# Mutating a minibinder against a cupin type-2 domain-containing protein

Target, a cupin type-2 domain-containing protein: MCAGLAACPPRTGYLACHRHTQAEIYYITAGSGVVVIDGTEHVVSKGAVVFIPGDAEHGVRNEGEESLEWFYVFPTAGFGDVVYRFSRETKL

Starting binder, 73 residues: MELIKTLAEMESFFADGTTLKERMYLIRDGNRDYQVLVQVDSKGNVRVQIIAPDISDSLYQRLKRKAIEEYLQ

Here is the predicted structure of the unmutated complex.
């Protein structure tokens, strides 16, 4: 398992849609925004808990005035196991 | 080429005590903007991914170099 903290800055924040084999949980700690899962938009705010199934394409968008911040956890042992697949990535 | 903004920041903590810092940058080269993900772990390993189709090896290397320079500042 690993755990981490993420932030999308106000008005500029965008985590491109990607996928990985590990399922993931987000817990929103500050702000509000949108989590996209397999093309479906989910509006979230502080206190929201989001389950992202394994291999589901997902991304984050923050068009708001506050930093969108979340805690995340997913099953991985280390850096070598954290491999993102982006739909528009050209260099592997 | 020019850093336009930081799109996202992340820091992961692994069970073995290692960490991973990640930053997604928006970098402009000419009239095109590129999303560039930089990943650096606590052991010094670096990975860079560029989210764009049909990038030449030369452009890839220039974007990678720029993103690493921005990360190190």
């Amino acid at each position: 398992m690993c755990a981490g903290l993420a932030a999308c800055p106000p008005r500029t924040g965008y985590l491109a849609c990607h996928r990985h084999t590990q399922a993931e949980i987000y817990y929103i700690t500050a702000g509000s925004g949108v989590v996209v899962i397999d093309g479906t938009e989910h509006v979230v705010s502080k206190g929201a808990v989001v389950f992202i199934p394994g291999d589901a394409e997902h991304g984050v968008r923050n068009e708001g005035e506050e930093s969108l911040e979340w805690f995340y956890v997913f099953p991985t042992a280390g850096f070598g196991d954290v491999v993102y697949r982006f739909s528009r990535e050209t260099k592997l | 080429m020019e850093l336009i903004k930081t799109l996202a920041e992340m820091e992961s903590f692994f069970a073995d005590g290692t960490t991973l810092k990640e930053r997604m940058y928006l970098i402009r080269d000419g009239n095109r903007d590129y999303q560039v993900l930089v990943q650096v772990d606590s052991k010094g390993n670096v990975r860079v991914q560029i989210i764009a189709p049909d990038i030449s090896d030369s452009l890839y290397q220039r974007l990678k170099r720029k993103a690493i320079e921005e990360y190190l500042q």

The binder meets the target with a sheet of four strands. Strand 1 pairs with the target's backbone at A3, L5, A7 and Y14. Side chains from strands 2, 3 and 4 lie against a stretch of the target that includes F79, V82, Y84, F86 and R88.

Structures and outcomes here are all computed, not measured, with each effect taken from a comparison of predicted interfaces. Each variant is one mutation of the working design, the best binder up to that point.

## 1. V46I

V46I, in strand 4, makes no appreciable predicted difference and is not kept. Valine only grazes target F79, and isoleucine holds no steady contact. Both suit a strand, and the extra carbon seems to find nothing to reach.

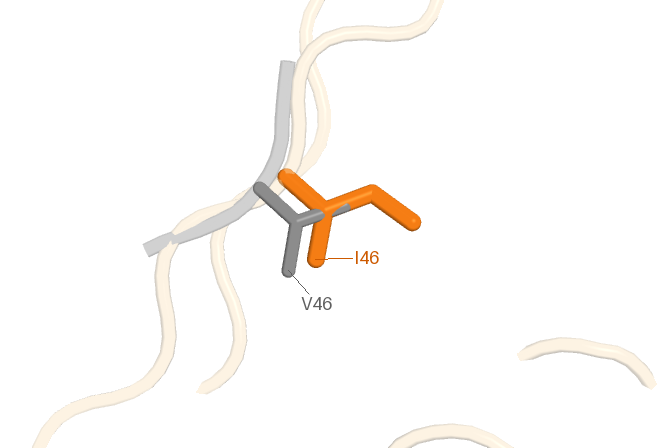
V46I, with the old side chain in gray and the new in orange; target residues, blue in these close-ups, are too distant to be drawn here. Each close-up shows one of several predicted models, with close polar atoms joined by dashes; the text counts only contacts that most of the models share.

## 2. F13R

Predicted binding stays about level with F13R, in strand 1, so F13 remains. Either residue makes a backbone hydrogen bond with target A3, which may explain why such different side chains are tolerated. Binder L7 loses its backbone bond to target Y14, and binder M10 its contact with target L15, at no evident net cost.

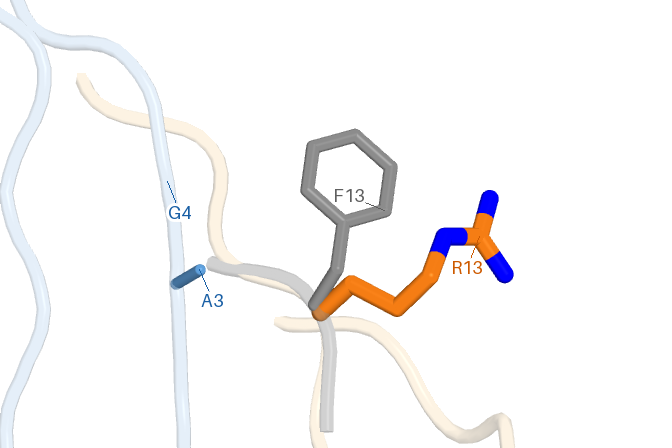
F13R beside target A3 and G4.

## 3. I50M

I50M, in strand 4, brings neither a predicted gain nor a loss and is set aside. Isoleucine brushes target T90, and methionine brushes target F86 instead. Contacts shift a little elsewhere, but neither side chain does much at the interface.

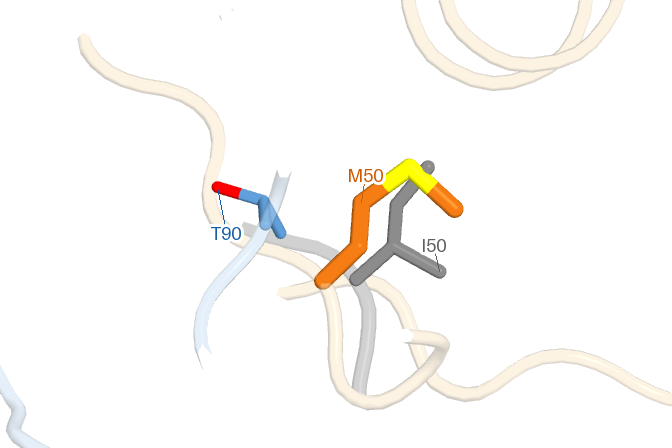
I50M near target T90.

## 4. P53F

The prediction hardly moves for P53F, in the loop after strand 4, and the proline stays. The phenyl ring rests against target R88, which proline scarcely reaches. Aromatic rings often pair well with arginine, but this added contact yields no clear benefit.

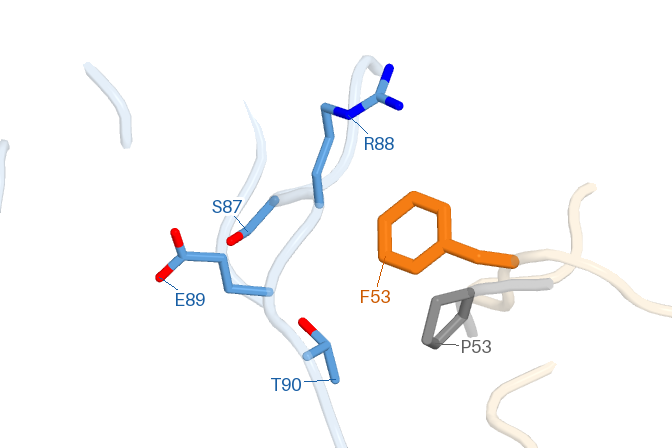
P53F with target S87, R88, E89 and T90.

## 5. E11L

E11L, in strand 1, is neutral in the prediction and is not adopted. Glutamate and leucine both hydrogen-bond through their backbone to target L5 and Y72. Those bonds need no particular side chain, so the charge appears dispensable.

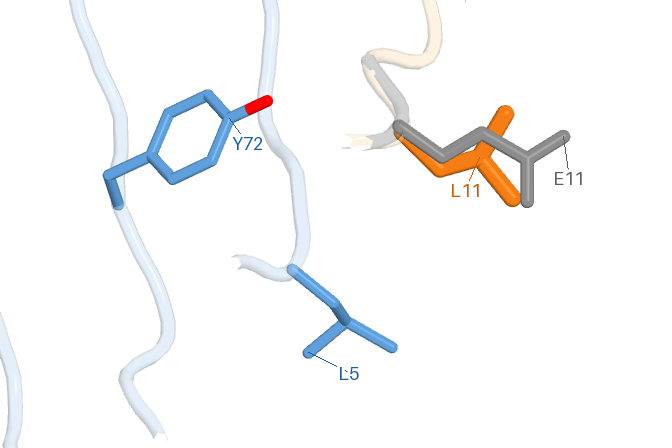
E11L next to target L5 and Y72.

## 6. Q35E

Q35E, in strand 3, gives a predicted gain and becomes the working design. Glutamine simply lies against target Y14. Glutamate keeps that contact, adds a hydrogen bond to Y14 and forms a salt bridge with target R88. Nearly the same shape now carries a negative charge, which suits a site between a hydroxyl donor and a positive side chain.

The target's tail also joins in, with backbone hydrogen bonds from binder I50 to target K91 and from binder A52 to target E89. The salt bridge may help hold the tail in place for this pairing.

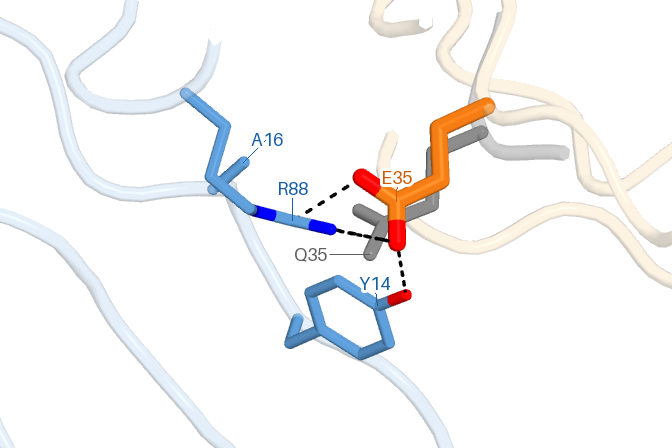
Q35E among target Y14, A16 and R88.

## 7. R47P

A predicted loss follows from R47P, in strand 4, and arginine is retained. R47 hydrogen-bonds to the backbone of target F79 and V82 and lies against target F79 and V83. Proline keeps no steady contact, and binder L20 and Q39 also lose their hold on target V82. The missing arginine is a likely cause, and proline may disturb the strand as well.

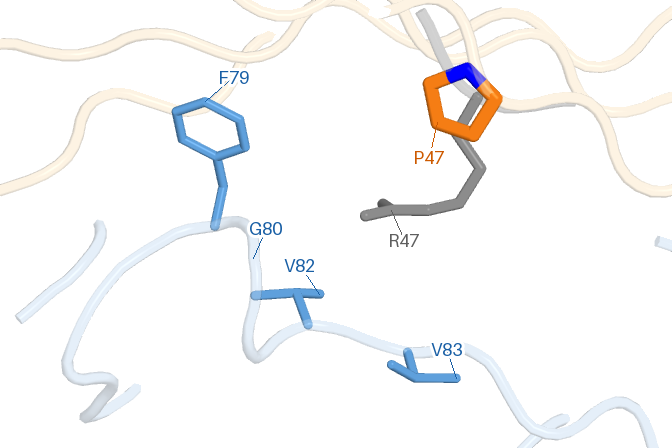
R47P with target F79, G80, V82 and V83.

## 8. A8V

With A8V, in strand 1, the design makes a predicted gain, and the mutation is carried forward. Alanine makes only glancing contact with target A7, C8, P9, Y14 and L15. Valine sits firmly against C8, Y14 and L15. Its added methyl groups probably fill spare room in this largely nonpolar patch, and its branched shape favors a strand.

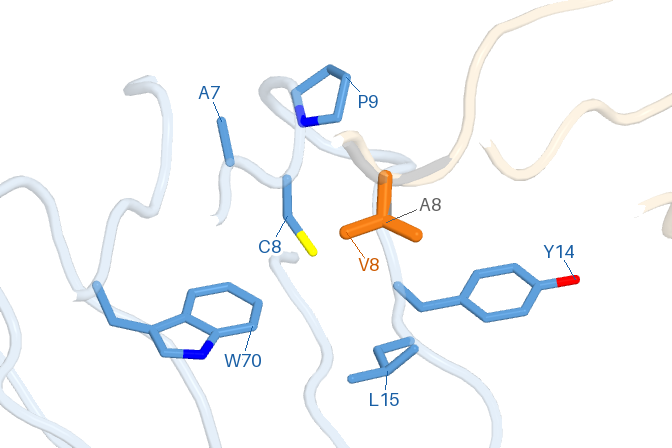
A8V amid target A7, C8, P9, Y14, L15 and W70.

## 9. L37F

L37F, in strand 3, produces a predicted gain and joins E35 and V8 in the working design. Leucine and phenylalanine have the same partners, target Y84 and F86, so the advantage plausibly comes from a broader, flatter side chain fitting these rings better. It holds even though binder Q49 loses contact with target Y84, and binder P53 with target E89.

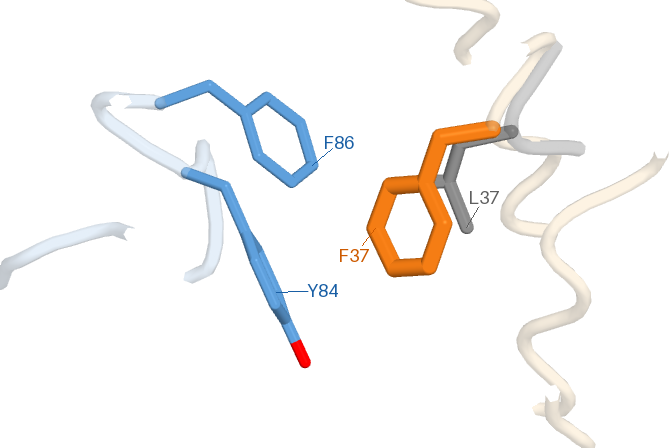
L37F against target Y84 and F86.

## 10. E11D

Shortening the strand 1 acid with E11D leaves predicted binding essentially unchanged, so E11 stays. The backbone bonds to target L5 and Y72 persist, and binder S12 moves into closer contact with Y72. Together with E11L, this suggests that position 11 contributes mainly its backbone.

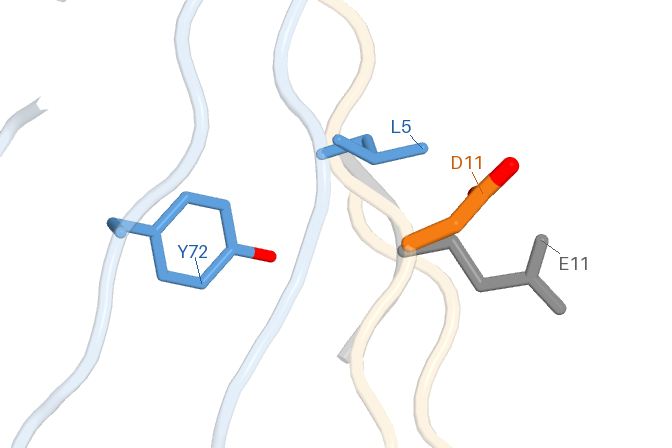
E11D beside target L5 and Y72.

## 11. V46P

V46P, in strand 4, registers a predicted loss and is dropped. Only a faint contact with target F79 disappears at the position itself, and isoleucine did without that at no cost. The likelier problem is that proline lacks a backbone NH and fits poorly within a sheet. Consistent with a distorted sheet, binder L20 and Q39 lose target V82, and binder E22 loses its packing against target Y84.

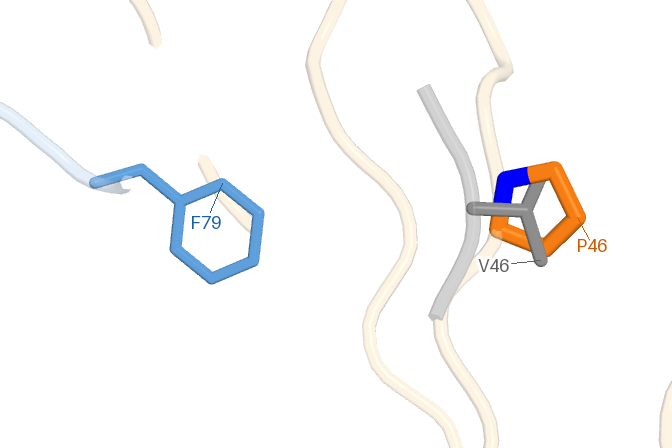
V46P near target F79.

## 12. E22L

E22L, in strand 2, causes a large predicted loss and is rejected. Glutamate both touches target Y84 and hydrogen-bonds to it, whereas leucine offers only the nonpolar contact. Binder L20 and Q39 also let go of target V82, and binder N45 of target F79, while new contacts elsewhere fail to compensate. The hydrogen bond to Y84 may therefore position this whole stretch of the target.

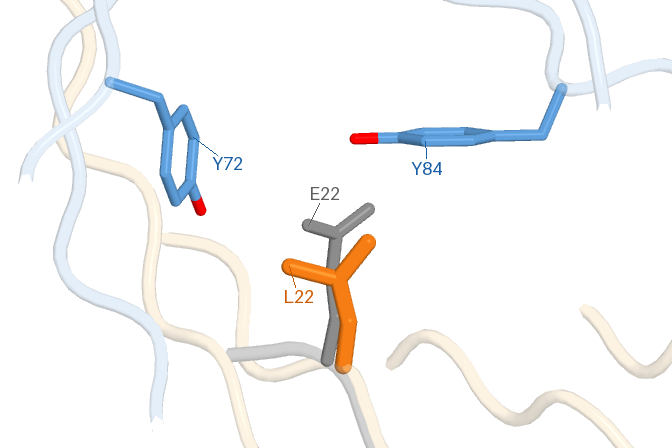
E22L with target Y72 and Y84.

## 13. E35M

The result for E35M, in strand 3, is a predicted loss, and E35 is kept. Methionine lies against target Y14 and A16 but gives up the hydrogen bond to Y14 and the salt bridge with target R88. Glutamate has now outperformed both glutamine and methionine, which points to its charge as the useful feature.

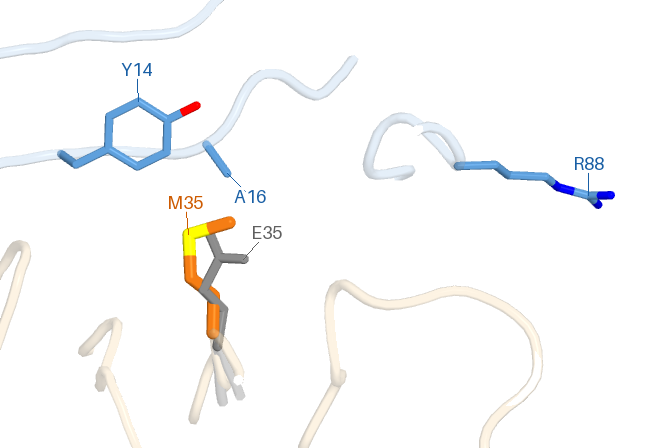
E35M among target Y14, A16 and R88.

## 14. R47K

R47K preserves the positive charge in strand 4 and comes out as a predicted loss, so it is not taken up. In the working design, R47 hydrogen-bonds to the backbone of target F79 and rests against target F79, V83 and L92. Lysine merely skims F79, V82 and V83, and binder L20 and Q39 again lose target V82. Charge alone seems insufficient without arginine's reach and flat, hydrogen-bonding guanidinium group.

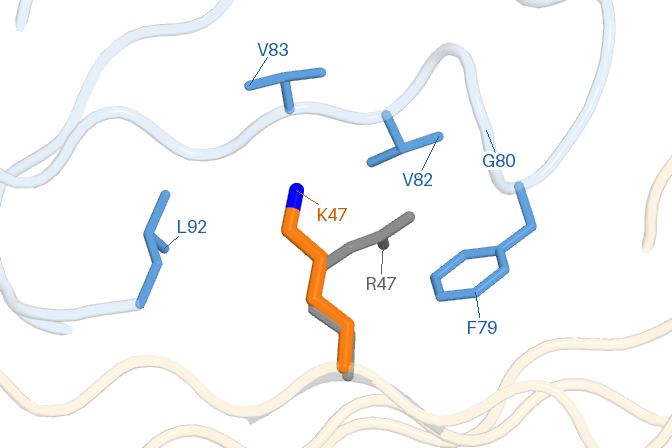
R47K with target F79, G80, V82, V83 and L92.

## 15. D41W

D41W, in strand 3, leads to a predicted loss and is discarded. Tryptophan touches target F79, as aspartate does, but binder L20 and R47 both lose contact with F79, and R47's hydrogen bond to its backbone breaks. The bulky ring may crowd F79 away from these partners, or the aspartate may be needed to orient the nearby arginine.

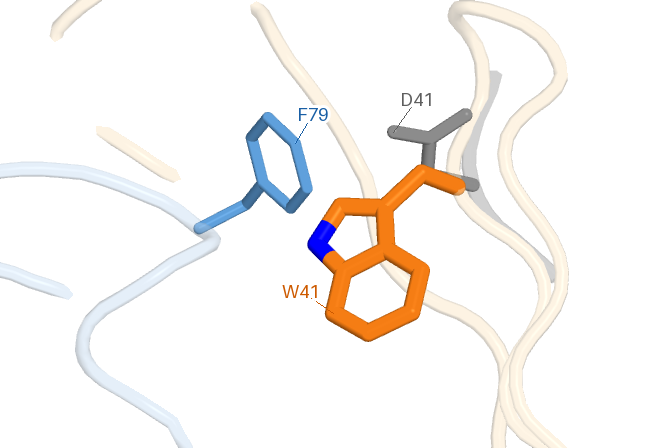
D41W beside target F79.

## 16. L7E

For L7E, in strand 1, the model gives a predicted loss, and leucine remains. Both residues pair with the backbone of target Y14 and lie against that residue, so the contacts do not explain the result. One possibility is that a charged group is costly to shield from water beside the tyrosine ring.

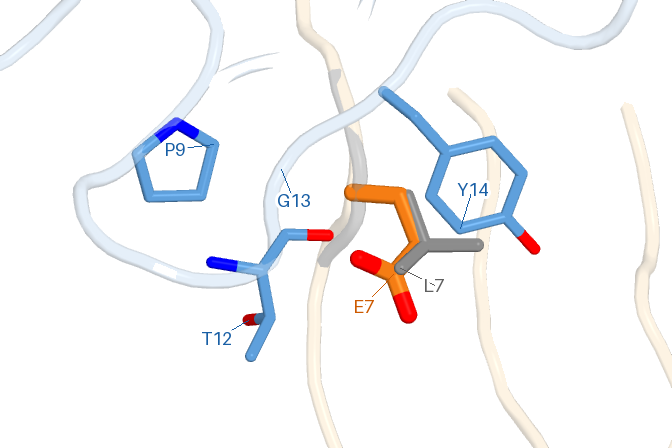
L7E with target P9, T12, G13 and Y14.

## 17. R47L

R47L, in strand 4, shows a predicted loss, leaving R47 in place. Leucine keeps the contact with target L92 but gives up V83 and F79, including the hydrogen bond to the F79 backbone. Binder L20 and Q39 lose target V82 once more. Proline, lysine and leucine all forfeit that hydrogen bond, which suggests that it helps secure this part of the target.

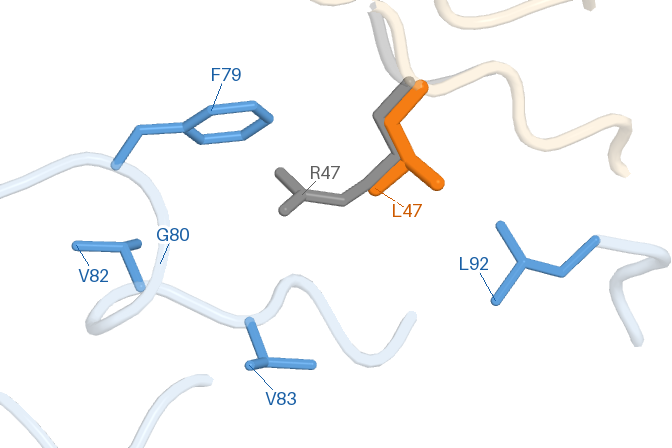
R47L with target F79, G80, V82, V83 and L92.

## 18. S12Y

S12Y, in strand 1, amounts to a predicted tie and is not carried forward. Serine hydrogen-bonds to target Y72. Tyrosine instead lies against target C2, Y72, F74 and V82 and hydrogen-bonds to target Y84. However, binder E11 loses its backbone bond to target Y72, and binder A15 its pairing with target M1. The new contacts and the broken bonds appear to cancel.

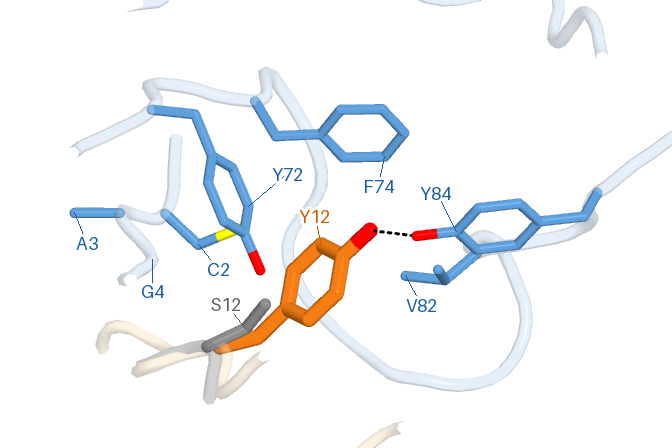
S12Y among target C2, A3, G4, Y72, F74, V82 and Y84.

## 19. N45L

N45L, in strand 4, yields a predicted loss, so asparagine stays. Both side chains touch target F79, but with leucine present, binder R47 no longer hydrogen-bonds to the F79 backbone. As with D41W, a more hydrophobic neighbor for F79 seems to upset the polar arrangement around it.

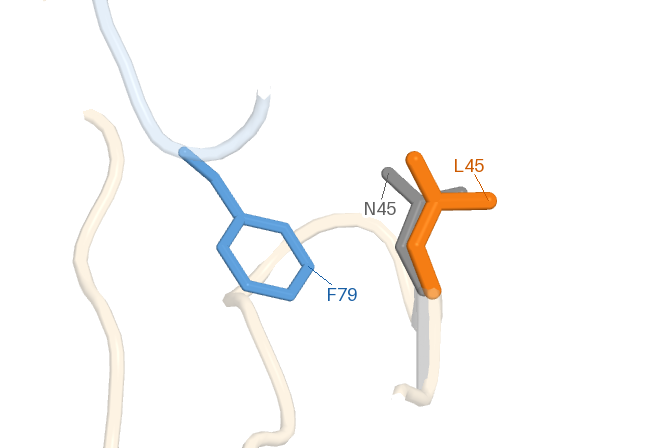
N45L beside target F79.

## The resulting design

The best design overall is the one reached in variant 9, carrying A8V, Q35E and L37F. It shows a large predicted gain over the starting binder, and its interface is modelled with confidence.

Final binder: MELIKTLVEMESFFADGTTLKERMYLIRDGNRDYEVFVQVDSKGNVRVQIIAPDISDSLYQRLKRKAIEEYLQ

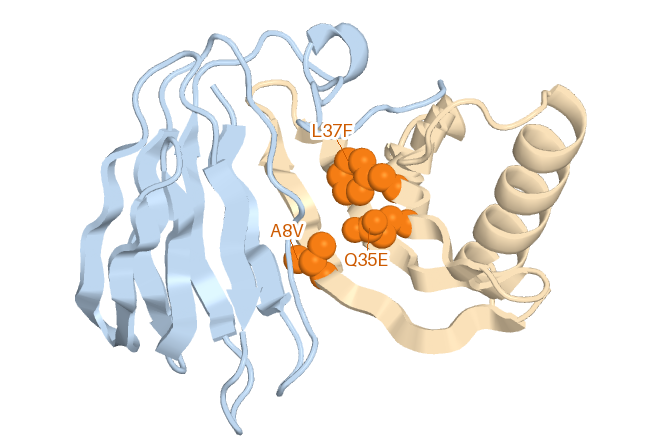
The whole final complex, with the target in pale blue, the binder in pale orange and the side chains that differ from the start as orange spheres.

## What this target wants from a binder

The predictions favor a sheet that pairs with the target's backbone along strand 1 and, through binder I50 and A52, with the target's tail. Positions 11 and 13 work through their backbone and tolerate very different side chains.

Against this sheet, the predictions favor well-placed polar groups. Glutamate at binder position 22 hydrogen-bonds to target Y84, and replacing it brings the largest predicted loss. Glutamate at 35 links target Y14 and R88. Arginine at 47 bonds to the backbone of target F79, with the small polar D41 and N45 preferred nearby.

Hydrophobic side chains are favored at particular spots: leucine at binder position 7 against target Y14, valine at 8 against target C8, Y14 and L15, and phenylalanine at 37 against target Y84 and F86.

The modelled results argue against proline at 46 or 47, an acid at 7, lysine in place of R47, and the hydrophobic replacements tried at 22, 35, 41, 45 and 47. Added contact alone is not enough, since aromatic rings at 12 and 53 touch more of the target without a predicted gain.